Biochemist: The target is a GNAT family acetyltransferase from Actinomycetes: MSTVIFRTARLSVRPFEPTDAAAAFSMWADPEVCRFTGDEPPGDIDVIIADIPRWQAVAGRGPGCGFWAVTTHDAVFVGDVYVRPAGGPAGEHEVGWHLARHCWGRGYATELAIGAMAHARRGGIERLVALIHPEHAASRRVAEKAGMTFEGLSDRYDPDDPPVAVFAAPPPASAGS

The starting minibinder is: MSEKIKILKKVIKVAQSYLTELLDQLKNGDGDPEELAREARASQNLLGAAREQLEKAKKEAEQ

Predicted structure:
């Protein structure tokens, strides 16, 4: 049924499944998880259930794209990770992640960011950014630890929103083929 | 009834209602038809997966 999209040392990344709804709801219902997302916590699991097809549909946006569930290798839900068109300059894609609060402080977000960047590269994505709330120190540190470079604040991705901190993945390693 | 069965029944009910809404939007020309079609296909796949998992869970509960 579900195909593993990629693995890290400790984590498996796969499409969302119907039974992820409860764990995803528990994660998003935590106000600390939502603190820097600009969204209110969902009041009802129905909101999350309606989101699952929207998340699953991201894979149709091109090679390397998706919005995926993250588990430990023994199938315990950890959160989500995504790669999708950024909505700004043509050809630019964004990477992002959210973890259930009990999974924080274990290096999982850095591990996921590195794995997602590698996955995006395999899909032919050359320009990948993380778009991070300027005050979200933990996510900014994750981007730095994953080897991303801060490029400044920008509102070019959504002019109706406040500027975000832009972190760019390093250019592809192979230049001489 | 197990929590898994309860969740799967809820997913089926909510996803069916959402699929109906998406199909109405496509019929009325409301929104981006390519995005709506991708979401509708994903909703159909989610419903199929949820129904299959529900039947398996019911059979396991009969053990």

Structural biologist: Every structure and change in binding we discuss is a computational prediction, with nothing measured.

Biochemist: Would the K10R+S43T candidate hurt the binder's grip on the target?

Structural biologist: No, it is predicted to improve it, and becomes the baseline. Arginine keeps lysine's salt bridge to target D46 and its contact with I49, though it leaves I45. Threonine, like serine, rests on target P53. Arginine's broader charged group or threonine's extra methyl may fit better, but neither swap can be credited alone.

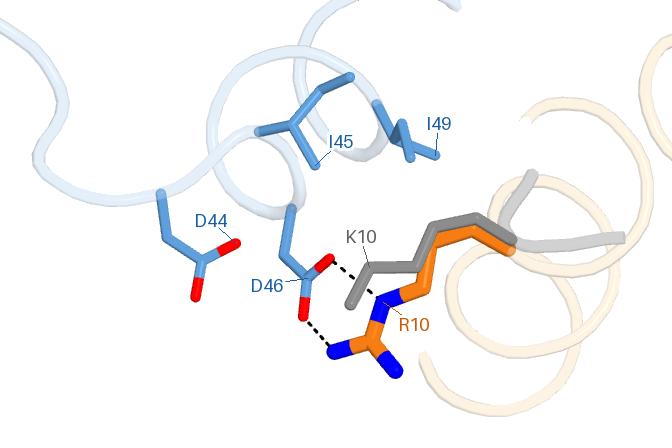
K10R near target D44, I45, D46 and I49, with the old side chain gray, the new one orange and target residues blue. The close-ups each come from a single predicted structure, whose polar contacts are dashed; the description keeps to bonds found in a majority of the models.

Biochemist: Explain how A42W+A50F changes binding.

Structural biologist: It severely erodes predicted binding, so both alanines stay. On the binder's second helix, A42 lies against target P53 and A57, and binder A50 against target P18. The candidate has no reliable placement on the target, perhaps because the helix approaches too closely to leave room for aromatic rings.

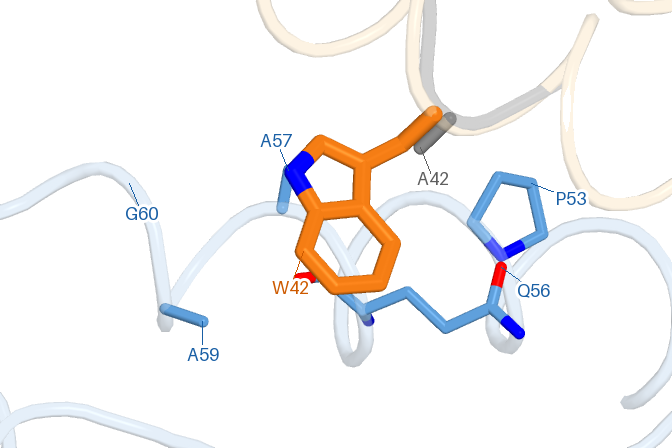
A42W overlaid on the baseline pose, beside target P53, Q56, A57 and G60.

Biochemist: What happens to binding if we go with L8A+E35K?

Structural biologist: It is expected to get weaker. Shortening binder L8 loses its contact with target T19, and binder K4 lets go of that threonine too. Binder E35 forms a salt bridge with target R61, whereas lysine, sharing arginine's charge, finds no lasting partner. Either loss could matter, and the baseline stands.

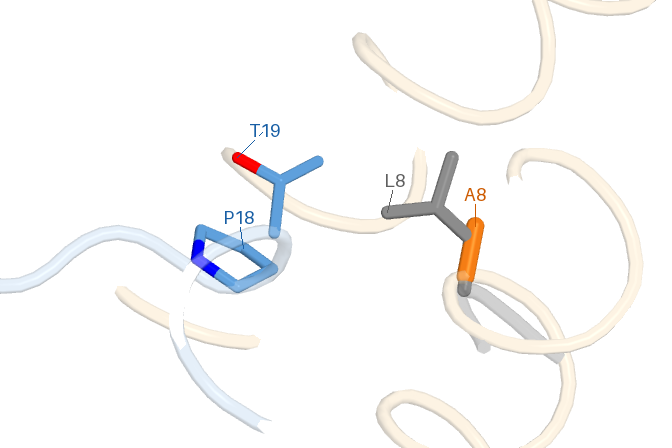
L8A beside target P18 and T19.

Biochemist: Should I expect Y18M+R38Q to leave binding intact, or change it?

Structural biologist: Change it, much for the worse in the model. Binder Y18, on the first helix, lies over target P53 and R54 and hydrogen-bonds to the latter; methionine meets target A50 instead. Glutamine removes binder R38's positive charge near target R61, but trades contact with target G60 for a graze of A57. Even a new salt bridge from binder E39 to target R54 apparently cannot compensate. Neither swap is kept.

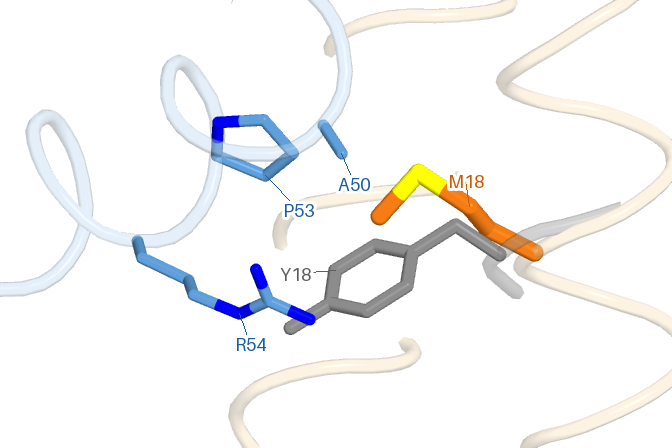
Y18M with target A50, P53 and R54.

Biochemist: Does V14I+R38Y show enhanced affinity over the baseline?

Structural biologist: No, predicted affinity is greatly diminished, and the pair is dropped. Isoleucine keeps valine's contacts with target D46 and I49 and adds target A50. Tyrosine stays against target G60 and hydrogen-bonds to its backbone. Binder T43 does lose target P53, but these contacts don't explain so large a fall.

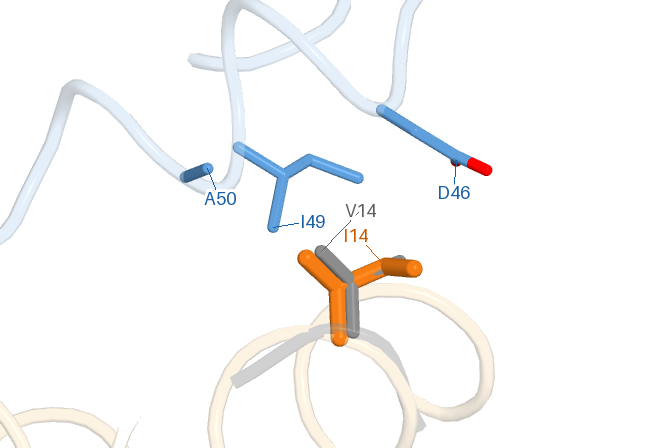
V14I alongside target D46, I49 and A50.

Biochemist: Consider R10N+T43L. Does it raise, lower, or preserve binding?

Structural biologist: It lowers modelled binding sharply, with no dependable bound arrangement, so binder R10 and T43 remain. Asparagine is short and neutral and cannot reproduce arginine's salt bridge to target D46. Leucine may also be too bulky where threonine meets target P53.

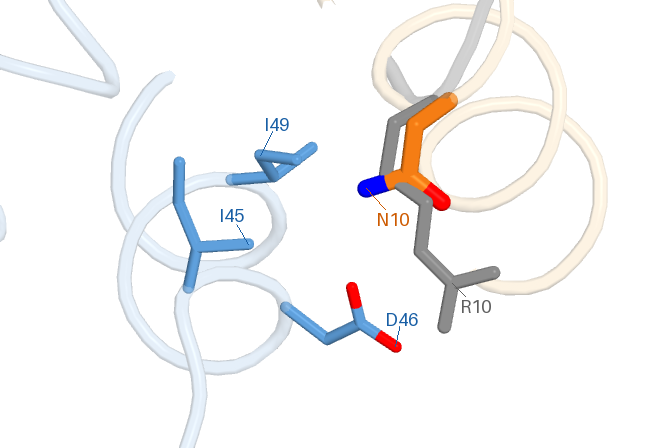
R10N superimposed on the baseline pose, near target I45, D46 and I49.

Biochemist: Would I7H+E35M hurt the binder's grip?

Structural biologist: Yes, it is predicted to weaken binding greatly. In the baseline, which we keep, binder I7 sits against the methyl group of target A22, and binder E35 pairs with target R61. Histidine is more polar than isoleucine, and methionine has no charge to offer. Those are only plausible causes, since the candidate's position is uncertain.

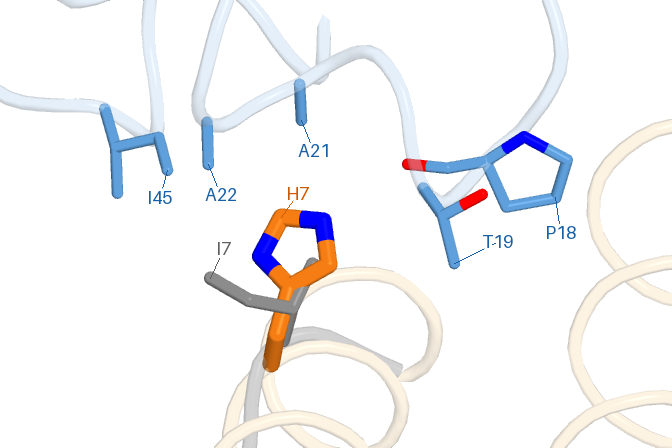
I7H laid onto the baseline pose, among target P18, T19, A21, A22 and I45.

Biochemist: Briefly, how does L8Q+E35S change binding?

Structural biologist: It erodes computed binding badly and is set aside. The model cannot settle on a complex, so I can only reason from the baseline. Glutamine puts a polar amide where leucine leans on target T19, while serine has neither the charge nor the reach that glutamate brings to target R61.

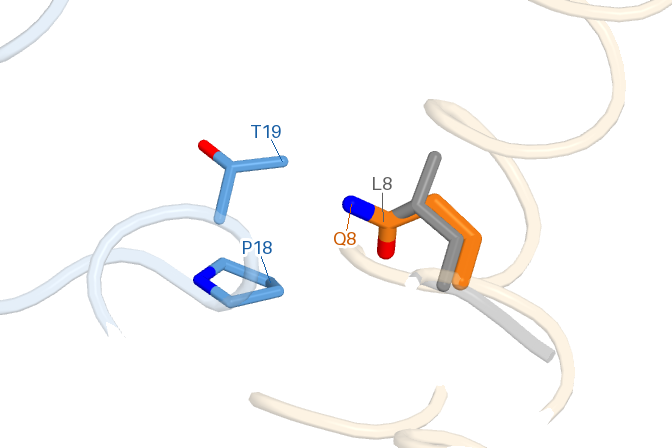
L8Q placed on the baseline pose, next to target P18 and T19.

Biochemist: What happens if we go with E35D+L46H?

Structural biologist: Predicted binding gets weaker, so the baseline holds. Aspartate keeps the negative charge but loses target R61, probably because it is a carbon shorter. Histidine touches the same target residues as binder L46, namely P18, I52 and P53, though a polar ring may suit that nonpolar patch less well. Elsewhere, binder A42 gains target Q56 while binder V11 loses target P18.

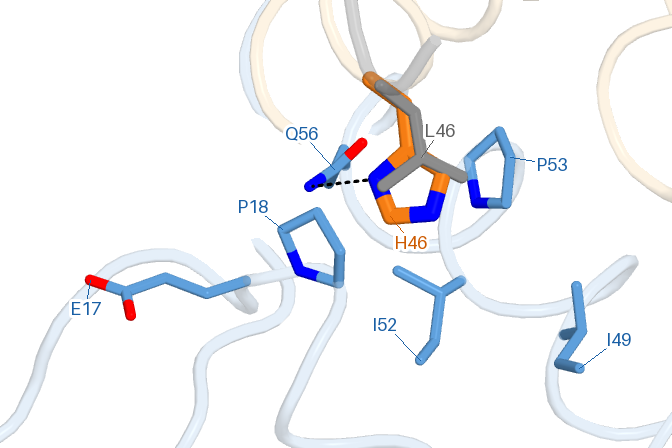
L46H with target residues including P18, I52, P53 and Q56.

Biochemist: Should I expect I7E+L46N to leave binding intact, or change it?

Structural biologist: Expect a large change for the worse, with no convincing complex predicted. Both swaps make a hydrophobic contact polar: glutamate brings a charge toward target A22, and asparagine an amide toward target P18, I52 and P53. Burying such groups without partners is usually costly, which may be the trouble here. We keep neither.

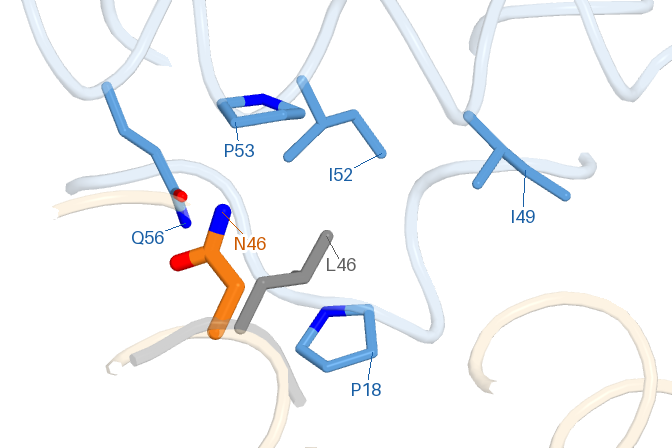
L46N overlaid on the baseline pose, facing target P18, I49, I52 and P53.

Biochemist: Does V11L+A42D show enhanced affinity over the baseline?

Structural biologist: No, computed affinity is far lower, and the candidate is discarded. Binder V11 nestles against target P18 and I49, where leucine might crowd. Aspartate adds bulk and charge where binder A42 meets the nonpolar target residues P53 and A57. Without a trustworthy structure for the candidate, both explanations are tentative.

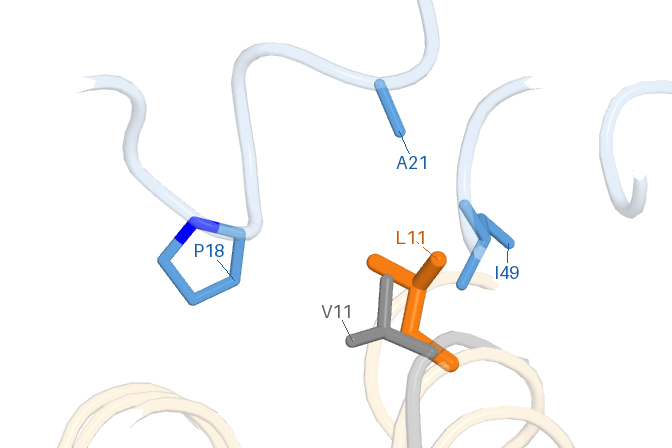
V11L superimposed on the baseline pose, by target P18, A21 and I49.

Biochemist: Consider V11M+L46R. Does it raise, lower, or preserve binding?

Structural biologist: It lowers predicted binding steeply and leaves the binding mode unresolved. Binder V11 and L46 approach target P18 from different helices, so both swaps affect one patch. Methionine is longer than valine, and arginine brings a charge to a hydrophobic surface, so poor fit and poor chemistry may combine. The baseline is unchanged.

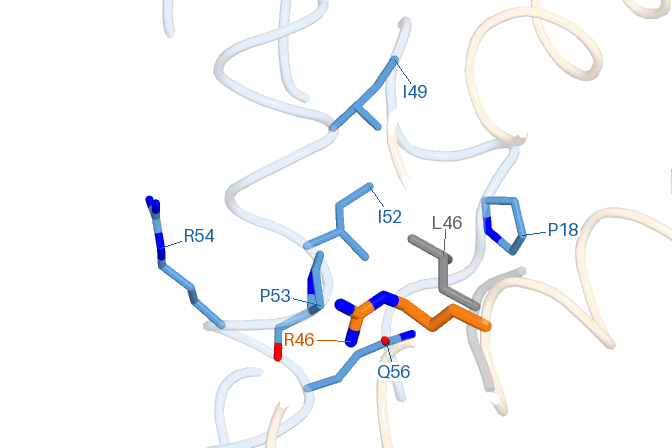
L46R laid onto the baseline pose, near target P18, I52, P53 and R54.

Biochemist: Would I7A+A49V hurt the grip on the target?

Structural biologist: Yes, it would weaken modelled binding, so it isn't carried forward. Valine at binder position 49 still touches target P18, but alanine at position 7 no longer reaches target A22. Binder K4 also loses target T19, and binder R10 loses target I49, which suggests a more loosely seated first helix.

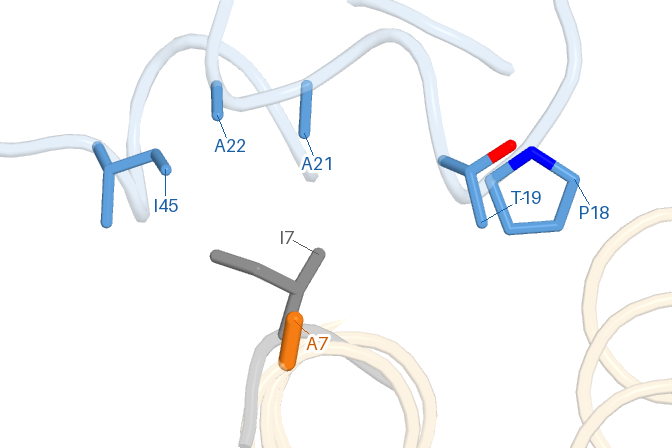
I7A among target P18, T19, A21, A22 and I45.

Biochemist: How does E39P+L46F change binding?

Structural biologist: It erodes predicted binding heavily, and both swaps are dropped. Binder E39 only brushes target P53, R54 and A57, but proline there could distort the second helix. Phenylalanine may overfill leucine's place against target P18, I52 and P53. No clear bound structure emerges to distinguish these possibilities.

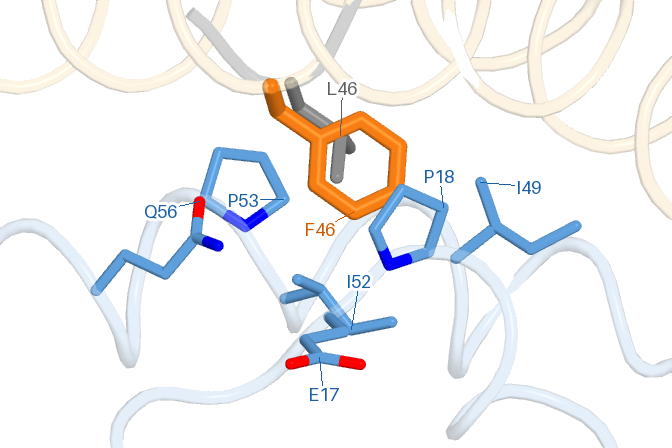
L46F placed on the baseline pose, beside target E17, P18, I52 and P53.

Biochemist: What happens to binding with V11A+E35D?

Structural biologist: It gets much weaker in the prediction, so we stay with the baseline. Alanine scarcely reaches target P18 and I49, and aspartate again loses the salt bridge to target R61. Binder V14 picks up target A50, but binder A49 and Q53 both come away from target P18. Valine may help seat both helices around that proline.

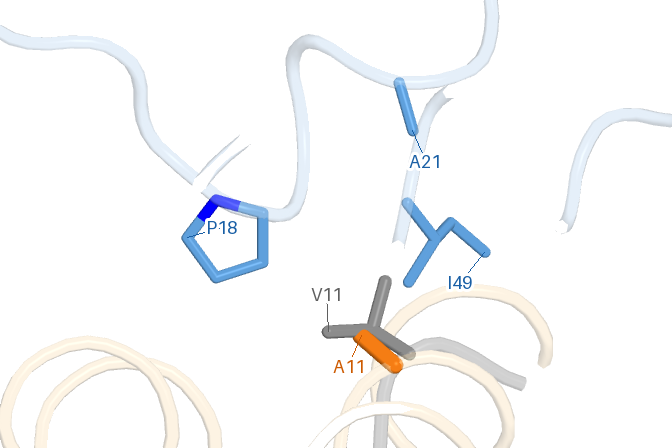
V11A with target P18, A21 and I49.

Biochemist: Should I expect I7L+Y18F to leave binding intact, or change it?

Structural biologist: Change it, for the better according to the model, making this the new baseline. Leucine rests on target T19, whereas isoleucine meets target A22. Phenylalanine gives up tyrosine's hydrogen bond to target R54, yet still covers target P53 and R54 and adds target A50. The hydroxyl seems dispensable here, though the gain could come from either swap.

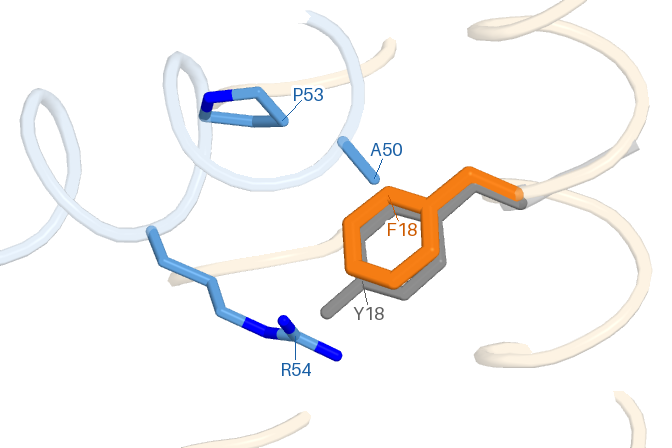
Y18F against target A50, P53 and R54.

Biochemist: Which design comes out best overall?

Structural biologist: The one carrying I7L+K10R+Y18F+S43T, which has a confidently modelled interface and is predicted to bind far better than the start: MSEKIKLLKRVIKVAQSFLTELLDQLKNGDGDPEELAREARATQNLLGAAREQLEKAKKEAEQ

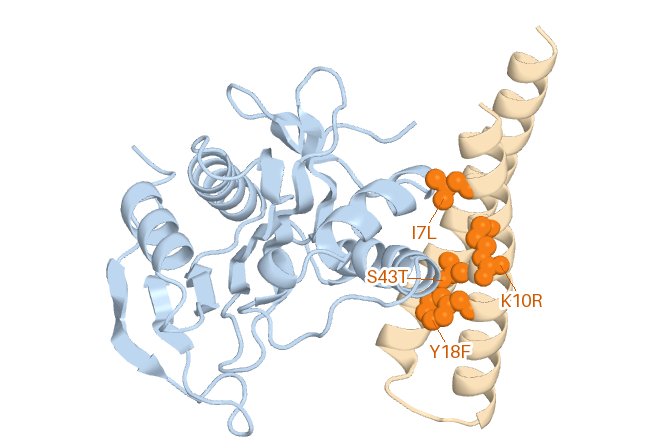
The whole final complex, with the target pale blue, the binder pale orange and the side chains that differ from the start as orange spheres.

Biochemist: So what does this target want from a binder?

Structural biologist: The predictions favor two helices fitted closely over a largely nonpolar surface formed by target P18, I49, I52 and P53. Since every candidate carries two swaps, preferences at single positions are inferences.

At the center, they favor valine at binder positions 11 and 14, leucine at 46, and small side chains along the second helix: alanine at 42, 49 and 50, and threonine at 43. On the first helix, they favor leucines at 7 and 8 against target T19, an aromatic ring at 18 over target P53 and R54, and a positive charge at 10 for target D46. Glutamate is the safest choice at binder position 35, as every candidate replacing it fares worse, although its salt bridge to target R61 is not among the final design's contacts.

They disfavor polar or charged groups on the hydrophobic contacts, large rings in place of the alanines, trimming the first helix's aliphatic side chains, and proline within the second helix. An extra hydrogen bond or salt bridge does not guarantee better predicted binding. Conservative swaps can lose too, but the favored ones all keep a position's basic character while adjusting its shape.